The surface covered by this binder, an antibody Fv, is a helical face and the adjoining loops of a KTSC domain-containing protein from Erwiniaceae. It mixes aromatic and aliphatic side chains with polar and charged ones.

Target sequence, possibly one domain of the full protein: MKRQSVASSVIRTVAYDVEKRILEVETLKHGTLTYNNVPLTTWHFFMAAPSKGLFFYEQIKQHYPQH

Starting design: VH: EVQLVESGGGLVQPGGSLRLSCAASGFTFSKAFMNWVRQAPGKGLEWVGEILIYEGVLTTHYAESVKGRFTISRDDSKNSLYLQMNSLKTEDTAVYYCARIDPFAFLSDDPNERKEPWGQGTTVTVSS VL: DIVMTQTPLSLSVTPGQPASISCKSSQSLTLVNRYTFLNWVLQKPGQSPQRLIYEASKRDSGVPDRFSGSGSGTDFTLKISRVEAEDVGVYYCMQIFDLPTFGQGTKLEIK

This is the structural model for those sequences.
Amino acid sequence: MKRQSVASSVIRTVAYDVEKRILEVETLKHGTLTYNNVPLTTWHFFMAAPSKGLFFYEQIKQHYPQH
Amino acid sequence: EVQLVESGGGLVQPGGSLRLSCAASGFTFSKAFMNWVRQAPGKGLEWVGEILIYEGVLTTHYAESVKGRFTISRDDSKNSLYLQMNSLKTEDTAVYYCARIDPFAFLSDDPNERKEPWGQGTTVTVSS
Amino acid sequence: DIVMTQTPLSLSVTPGQPASISCKSSQSLTLVNRYTFLNWVLQKPGQSPQRLIYEASKRDSGVPDRFSGSGSGTDFTLKISRVEAEDVGVYYCMQIFDLPTFGQGTKLEIK
Repeated sequence: MKRQSVASSVIRTVAYDVEKRILEVETLKHGTLTYNNVPLTTWHFFMAAPSKGLFFYEQIKQHYPQH
Repeated sequence: EVQLVESGGGLVQPGGSLRLSCAASGFTFSKAFMNWVRQAPGKGLEWVGEILIYEGVLTTHYAESVKGRFTISRDDSKNSLYLQMNSLKTEDTAVYYCARIDPFAFLSDDPNERKEPWGQGTTVTVSS
Repeated sequence: DIVMTQTPLSLSVTPGQPASISCKSSQSLTLVNRYTFLNWVLQKPGQSPQRLIYEASKRDSGVPDRFSGSGSGTDFTLKISRVEAEDVGVYYCMQIFDLPTFGQGTKLEIK
């Protein structure tokens, strides 16, 4: 699982496993959070989002089960 | 004009290696989702892999059938996509296409960025 | 992987008659009830693949309006209202919701 830094005021790093559909999000306030059943197209939208913090809160946290 | 041109196909023995190239023009290559798709003789289309860049970080994904044997790379300064194929098997025999397959293309205001160009293909034959 | 199942695998159609191709996916291709990541691709004899339809129902530039796509979720249909000789080839549904996969293809021939 390849981890990368992102430009965000709330997220430090992210990592995605396409085969397992697992998304890891290292937040500045709440540690590393893990989400299951995240499809590849959601990862693409997340990485392309103008605000990754907003996308995470609205589209990932609200829609995918936490590990 | 949006265009992709593959090259580097040929005949190779099982266990051998081959490198394919794809020259791109007419769209913003550095932002593009670039893909390899293959078609075995008389068979359907099979996705091989993709390469894309998010904020300067290269990301690749591969079909299970080629994982560990094939490597996709790109050179944005040359608008070129590559497929390094190692440990080739007879079932890798196919026409190989490069294509821009981008889940975001429909959102672009630029007509050239909305296109899904495919190259003409290059033939790889893996045979003793 | 998302399995894409096309029916029929072969069609023979008299010119001017309609044609219909079904595609089913093993998982929903619709993200958050907004975008559907299903494309239709045509490969004419001796040619490279070319996209006809994206996002299940949107025609690519230059694609005649006799082609229409419909469906959402897991069930999709490509229709040709009046088949012409230039429409011969193999039609594939393709999903880009996850790691891309294709249907088996539907060969369209003129009778």

Binder residues carry H: for the heavy chain or L: for the light chain, and are numbered sequentially along each chain rather than by an antibody scheme. Target residues have no prefix. On the target, L40 through F45 lie in a helix, V18, E19 and P39 in loops, and R21 in a strand.

Every structure and binding outcome here comes from computation, not experiment. Each candidate is built from and compared with the parent, the best design so far.

## Candidate 1: L:F97M/L:L99M

For the L:F97M/L:L99M variant, predicted binding deteriorates sharply. In the parent's CDR-L3, L:F97 rests against P39 and T41 and shares a backbone hydrogen bond with T41, while L:L99 touches V18 and L40. The variant cannot be placed reliably on the target, so its contacts are unknown. Flexible methionines may define this surface less well than a ring and a branched side chain, though neither mutation can be blamed alone. The parent stays.

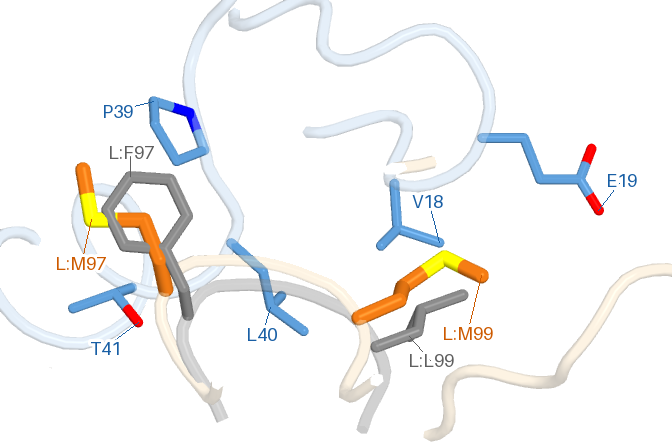
L:F97M/L:L99M, with old side chains in gray, new ones in orange, and target residues V18, E19, P39, L40 and T41 in blue. The close-ups each come from a single predicted structure, whose polar contacts are dashed; the discussion ignores those that don't recur across predictions.

## Candidate 2: H:E50Y

Predicted affinity following H:E50Y is roughly maintained. Glutamate and tyrosine alike only graze L40 and H44 from this CDR-H2 position, which may be why the change in charge and size matters little. Elsewhere, H:P103 loses H44 and H:F104 loses A48 at no evident net cost. The mutation is not kept.

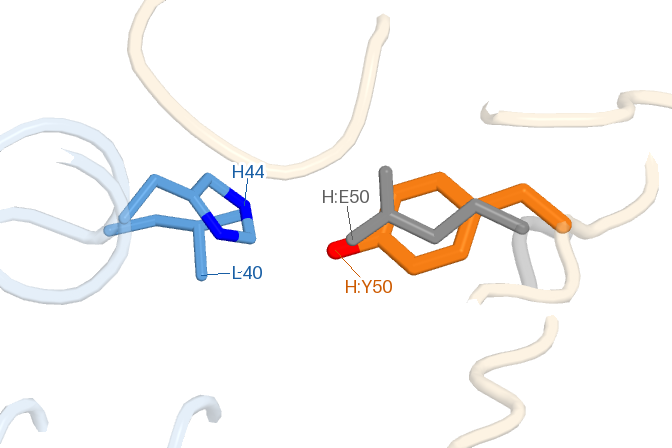
H:E50Y beside target residues L40 and H44.

## Candidate 3: H:F33M/H:Y54R

It would seem that H:F33M/H:Y54R leaves modelled affinity far lower. In the parent, H:F33 in CDR-H1 leans on H44. H:Y54 in CDR-H2 lies against H44 and M47, and hydrogen-bonds to H44 and, through its backbone, to Q4. No dependable complex emerges for the variant. Replacing the rings around H44 with flexible side chains, one of them charged, plausibly spoils the fit, but the two effects cannot be separated. Both mutations are dropped.

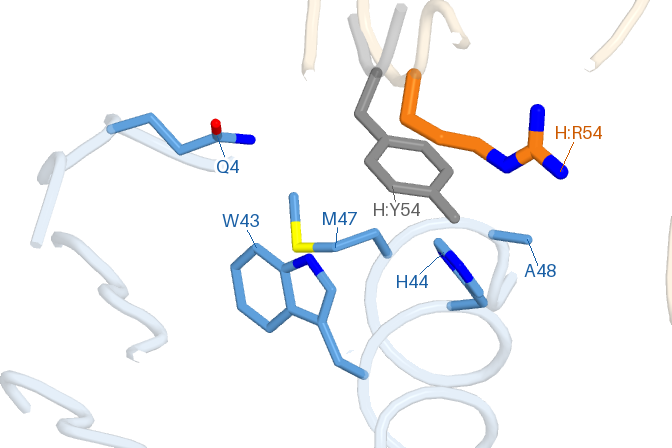
H:Y54R with target residues Q4, W43, H44, M47 and A48.

## Candidate 4: H:L58P/L:F37G

For H:L58P/L:F37G, the model expects binding to rise. In CDR-H2, H:P58 keeps the backbone hydrogen bond that leucine makes to K2. In CDR-L1, glycine gives up the contact of L:F37 with T41 and F45, but L:Y35 now reaches T41, and the L:I96 backbone hydrogen-bonds to it. H:E55 also gains a hydrogen bond to the A7 backbone. These adjustments may outweigh the missing ring in this setting, although neither mutation is tested alone. The pair is carried forward in the new parent.

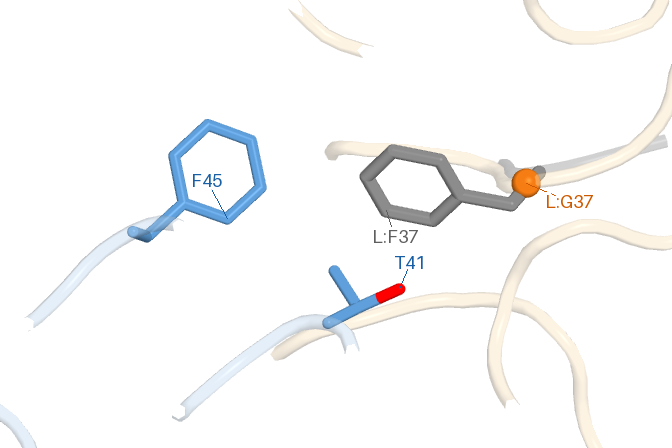
L:F37G with target residues T41 and F45.

## Candidate 5: L:D98Q

For the L:D98Q variant, binding is predicted to improve greatly. Aspartate at this CDR-L3 position forms a salt bridge with R21. Glutamine still engages R21, now by a hydrogen bond, and also bonds to the N37 backbone and lies against P39. The H:E55 bond to A7 disappears.

Glutamine is longer than aspartate, and its amide can donate as well as accept hydrogen bonds. That probably lets it link R21 to the neighbouring loop, which seems worth more here than a charge pair. This candidate becomes the parent.

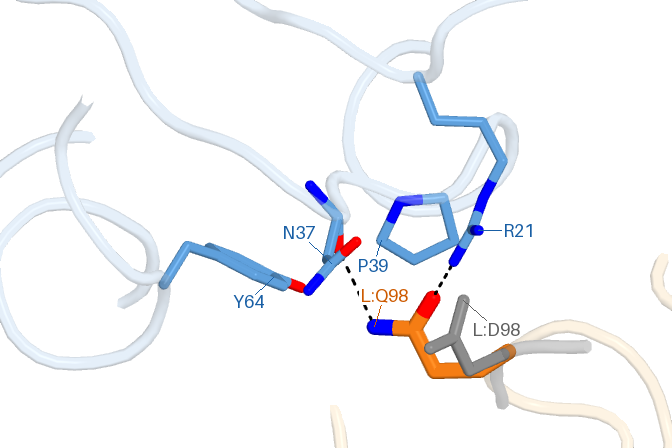
L:D98Q with target residues R21, N37, P39 and Y64, the old binder overlaid on the new pose.

## Candidate 6: H:L52I

Relative to the parent, computed affinity following H:L52I is about the same. Both isomers merely brush V18 and L40 from CDR-H2, so moving the branch point has little to act on. Contacts appear elsewhere, H:F33 with L40, H:Y54 with W43 and H:H61 with E19, without bringing a clear benefit. The parent is retained.

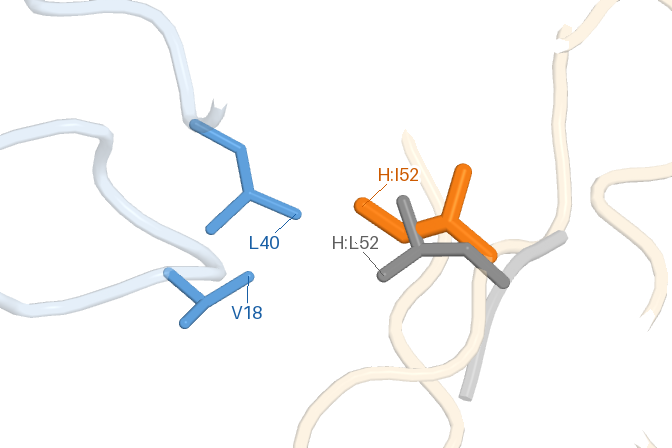
H:L52I near target residues V18 and L40.

## Candidate 7: H:P58L/L:G37F

It would seem that H:P58L/L:G37F, which reverses candidate 4, leaves predicted affinity higher. Neither proline nor leucine at H:58 holds a steady contact, whereas the restored L:F37 covers T41 and F45, which glycine cannot reach. The binder shifts: H:F33 meets L40, H:Y54 meets W43 and H:H61 meets E19, while L:Y35 leaves T41.

The regained ring is a plausible contributor, but it is not isolated. Since the opposite swap is favored alongside L:D98, the value of this pair apparently depends on the surrounding sequence and pose. This candidate is the new parent, with L:Q98 still in place.

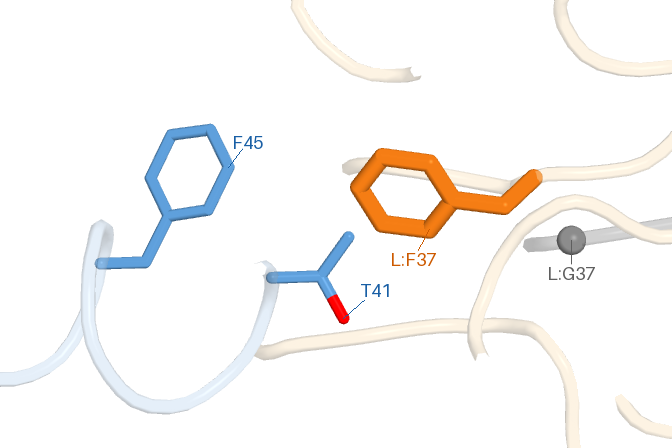
L:G37F with target residues T41 and F45.

## Candidate 8: L:V32I/L:F97Q

For L:V32I/L:F97Q, the model expects binding to fall steeply. In CDR-L1, isoleucine reproduces valine's contacts with F55 and Q59, including the backbone hydrogen bond to Q59. L:Q97, however, only skims P39 and T41 and lacks the parent's backbone bond to T41. The contacts point toward the lost phenylalanine, though a paired change cannot prove it. Neither mutation is kept.

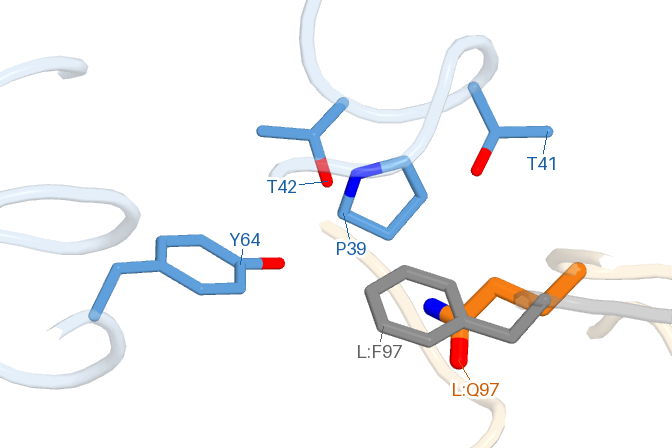
L:F97Q with target residues P39, T41, T42 and Y64.

## Candidate 9: L:F97L

For the L:F97L variant, modelled binding deteriorates. Leucine preserves the backbone hydrogen bond to T41 but no longer fits snugly against P39 and T41, and L:L31 loses touch with Q59. This single mutation suggests that hydrophobicity is not enough at L:97, where the broad, flat phenyl ring seems to suit the target's proline. The parent stays.

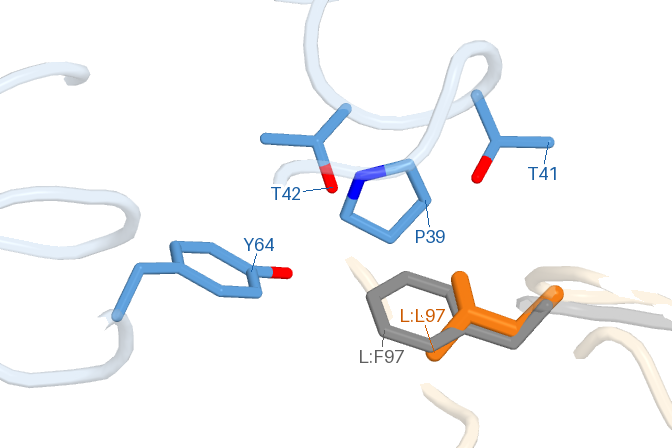
L:F97L with target residues P39, T41, T42 and Y64.

## Candidate 10: H:L52I

Following H:L52I, now made in a parent carrying H:L58 and L:F37, predicted affinity is again essentially maintained. Either side chain makes only glancing contact with V18 and L40, consistent with a position that tolerates this conservative swap. Leucine is retained.

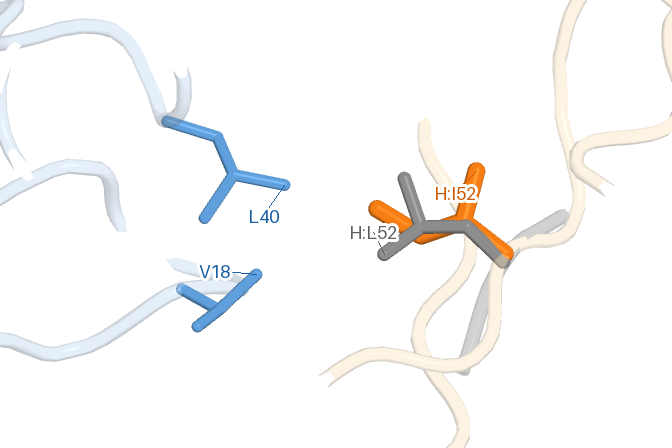
H:L52I beside target residues V18 and L40.

## Candidate 11: L:L31S

L:L31S appears to leave computed affinity far lower. Leucine in CDR-L1 nestles against F45, F55 and Q59, while serine makes no lasting contact. The binder shifts, with H:F33 moving from L40 to H44, and H:Y54 trading L40 and W43 for hydrogen bonds to Q4 and the H44 backbone. A small polar side chain presumably cannot cover the target's phenylalanines, and the new heavy-chain contacts do not compensate. The mutation is dropped.

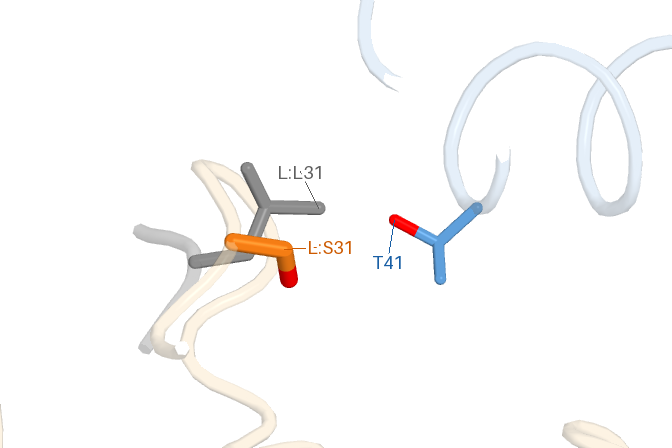
L:L31S with target residue T41, the old binder overlaid on the new pose.

## Candidate 12: H:T59W/L:F97D

For H:T59W/L:F97D, the model expects a large fall in binding. The binder adopts a different pose. Where H:T59 in CDR-H2 touches V18 and E19, tryptophan instead meets K2 and W43 and hydrogen-bonds to Q4. L:D97 has a backbone bond to T41 but none of the ring's packing on P39 and T41. Added bulk at H:59, a charge in place of the ring, or both could be responsible. The parent is unchanged.

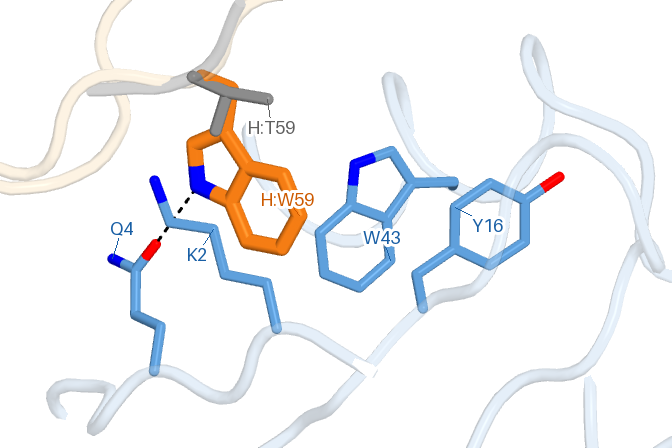
H:T59W with target residues K2, Q4, Y16 and W43, the old binder overlaid on the new pose.

## Candidate 13: L:V32F/L:Q98D

For the L:V32F/L:Q98D variant, predicted binding deteriorates greatly. L:F32 reaches beyond F55 and Q59 to H63 and Y64, but loses the backbone bond to Q59. L:D98 regains the R21 salt bridge and bonds to the L40 backbone, giving up N37 and P39. The binder shifts, pulling H:F33 off L40 and onto H44, and H:Y54 off L40 and W43. Candidate 5 suggests that losing glutamine accounts for much of the damage, while the share of L:V32F is unknown. Neither is carried forward.

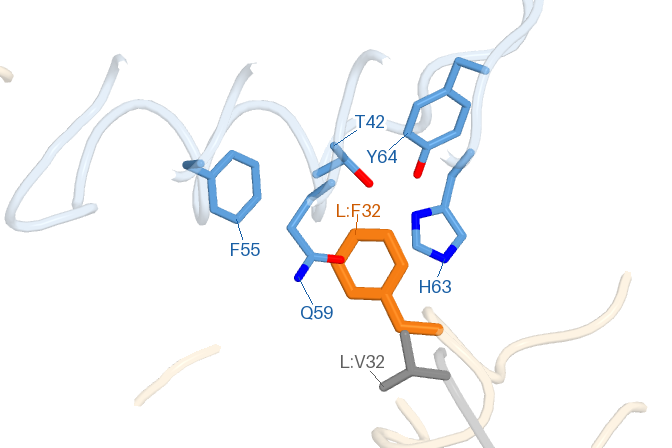
L:V32F with target residues F55, Q59, H63 and Y64, the old binder overlaid on the new pose.

## Candidate 14: H:F33R

Modelled affinity following H:F33R decreases sharply. Phenylalanine sits against L40, whereas arginine lies along H44 and hydrogen-bonds to it. As the binder moves, H:Y54 loses L40 and H:T59 loses V18 and E19, although H:L52 gains H44 and H:Y54 gains Q4 and M47. A charged group is probably a poor partner for L40, and the new hydrogen bond does not make up for it. The parent stays.

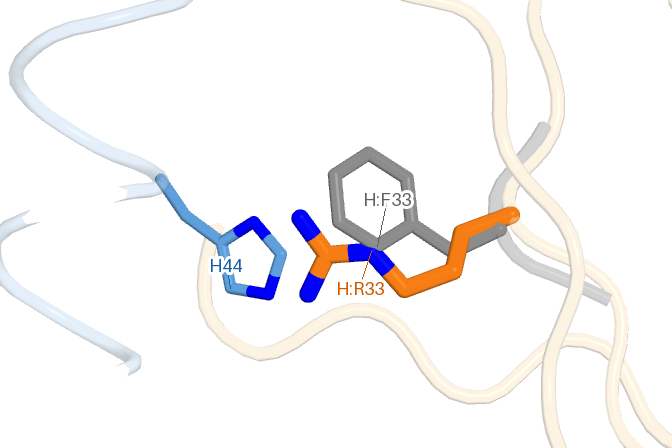
H:F33R with target residue H44, the old binder overlaid on the new pose.

## Candidate 15: H:T59N/L:F97W

It would seem that H:T59N/L:F97W leaves predicted affinity much lower. H:N59 stays against V18 and exchanges packing on E19 for a hydrogen bond to its backbone. L:W97 keeps P39 but loses both packing and hydrogen bonding with T41. In addition, H:F104 and L:F37 come off F45, and L:V32 comes off F55. The larger indole may disturb how the binder seats, though asparagine could also contribute. Both mutations are dropped.

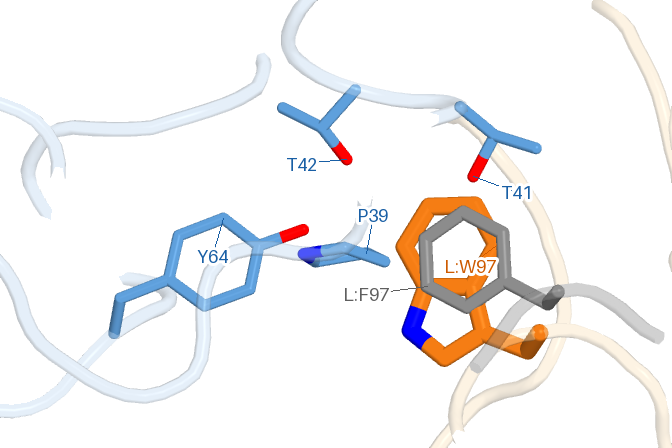
L:F97W with target residues P39, T41, T42 and Y64.

## Candidate 16: H:Y54F/H:F104H

For H:Y54F/H:F104H, the model expects binding to fall a long way. H:F54 retains L40 and W43 and adds Y16 and V18, but lacks tyrosine's hydrogen bond to H44. In CDR-H3, H:H104 keeps L40, T41 and H44 but loses F45. T41 also loses its contact with H:P103 and its bond to the L:F97 backbone. Either the missing hydroxyl or the smaller, more polar ring at H:104 could explain the result. The parent is retained.

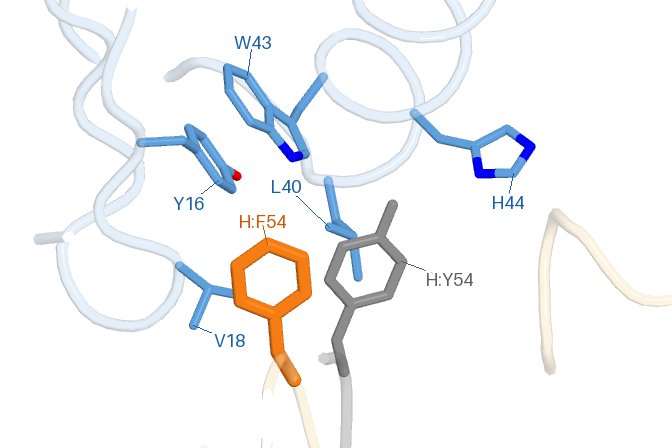
H:Y54F with target residues Y16, V18, L40, W43 and H44.

## The best design and what the target favors

The best design is candidate 7, which differs from the start only by L:D98Q. It is predicted to bind far better than the starting design, and its interface is modelled with confidence.

Final design: VH: EVQLVESGGGLVQPGGSLRLSCAASGFTFSKAFMNWVRQAPGKGLEWVGEILIYEGVLTTHYAESVKGRFTISRDDSKNSLYLQMNSLKTEDTAVYYCARIDPFAFLSDDPNERKEPWGQGTTVTVSS VL: DIVMTQTPLSLSVTPGQPASISCKSSQSLTLVNRYTFLNWVLQKPGQSPQRLIYEASKRDSGVPDRFSGSGSGTDFTLKISRVEAEDVGVYYCMQIFQLPTFGQGTKLEIK

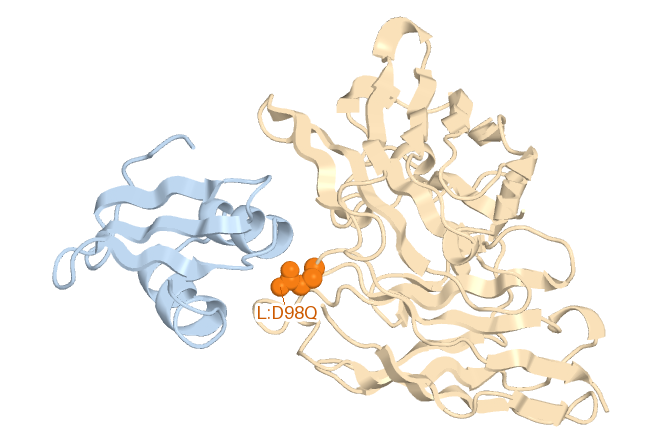
The whole final complex, with the target in pale blue, the binder in pale orange and the L:D98Q side chain as orange spheres.

The predictions favor a hydrophobic, largely aromatic cover over P39 through F45. Single mutations support phenylalanine at L:97 against P39 and T41, phenylalanine at H:33 against L40, and leucine at L:31 against F45 and F55. H:F104 spans the helix, L:F37 covers T41 and F45, and H:Y54 combines ring packing with a hydrogen bond to H44. The evidence for these comes only from paired mutations, and for L:F37 it depends on context.

Beside that cover, the clearest gain comes from a neutral amide at L:98, long enough to reach R21, the N37 backbone and P39. Compact residues at H:59 and L:32 look safer than large rings, again on paired evidence, while H:50 and H:52 tolerate the swaps tried without benefiting.

The predictions argue against small polar or charged residues at the hydrophobic anchors, and against replacing L:F97, since every candidate that does so fares worse. They also caution against choosing a residue for a salt bridge or hydrogen bond when it costs the packing around it.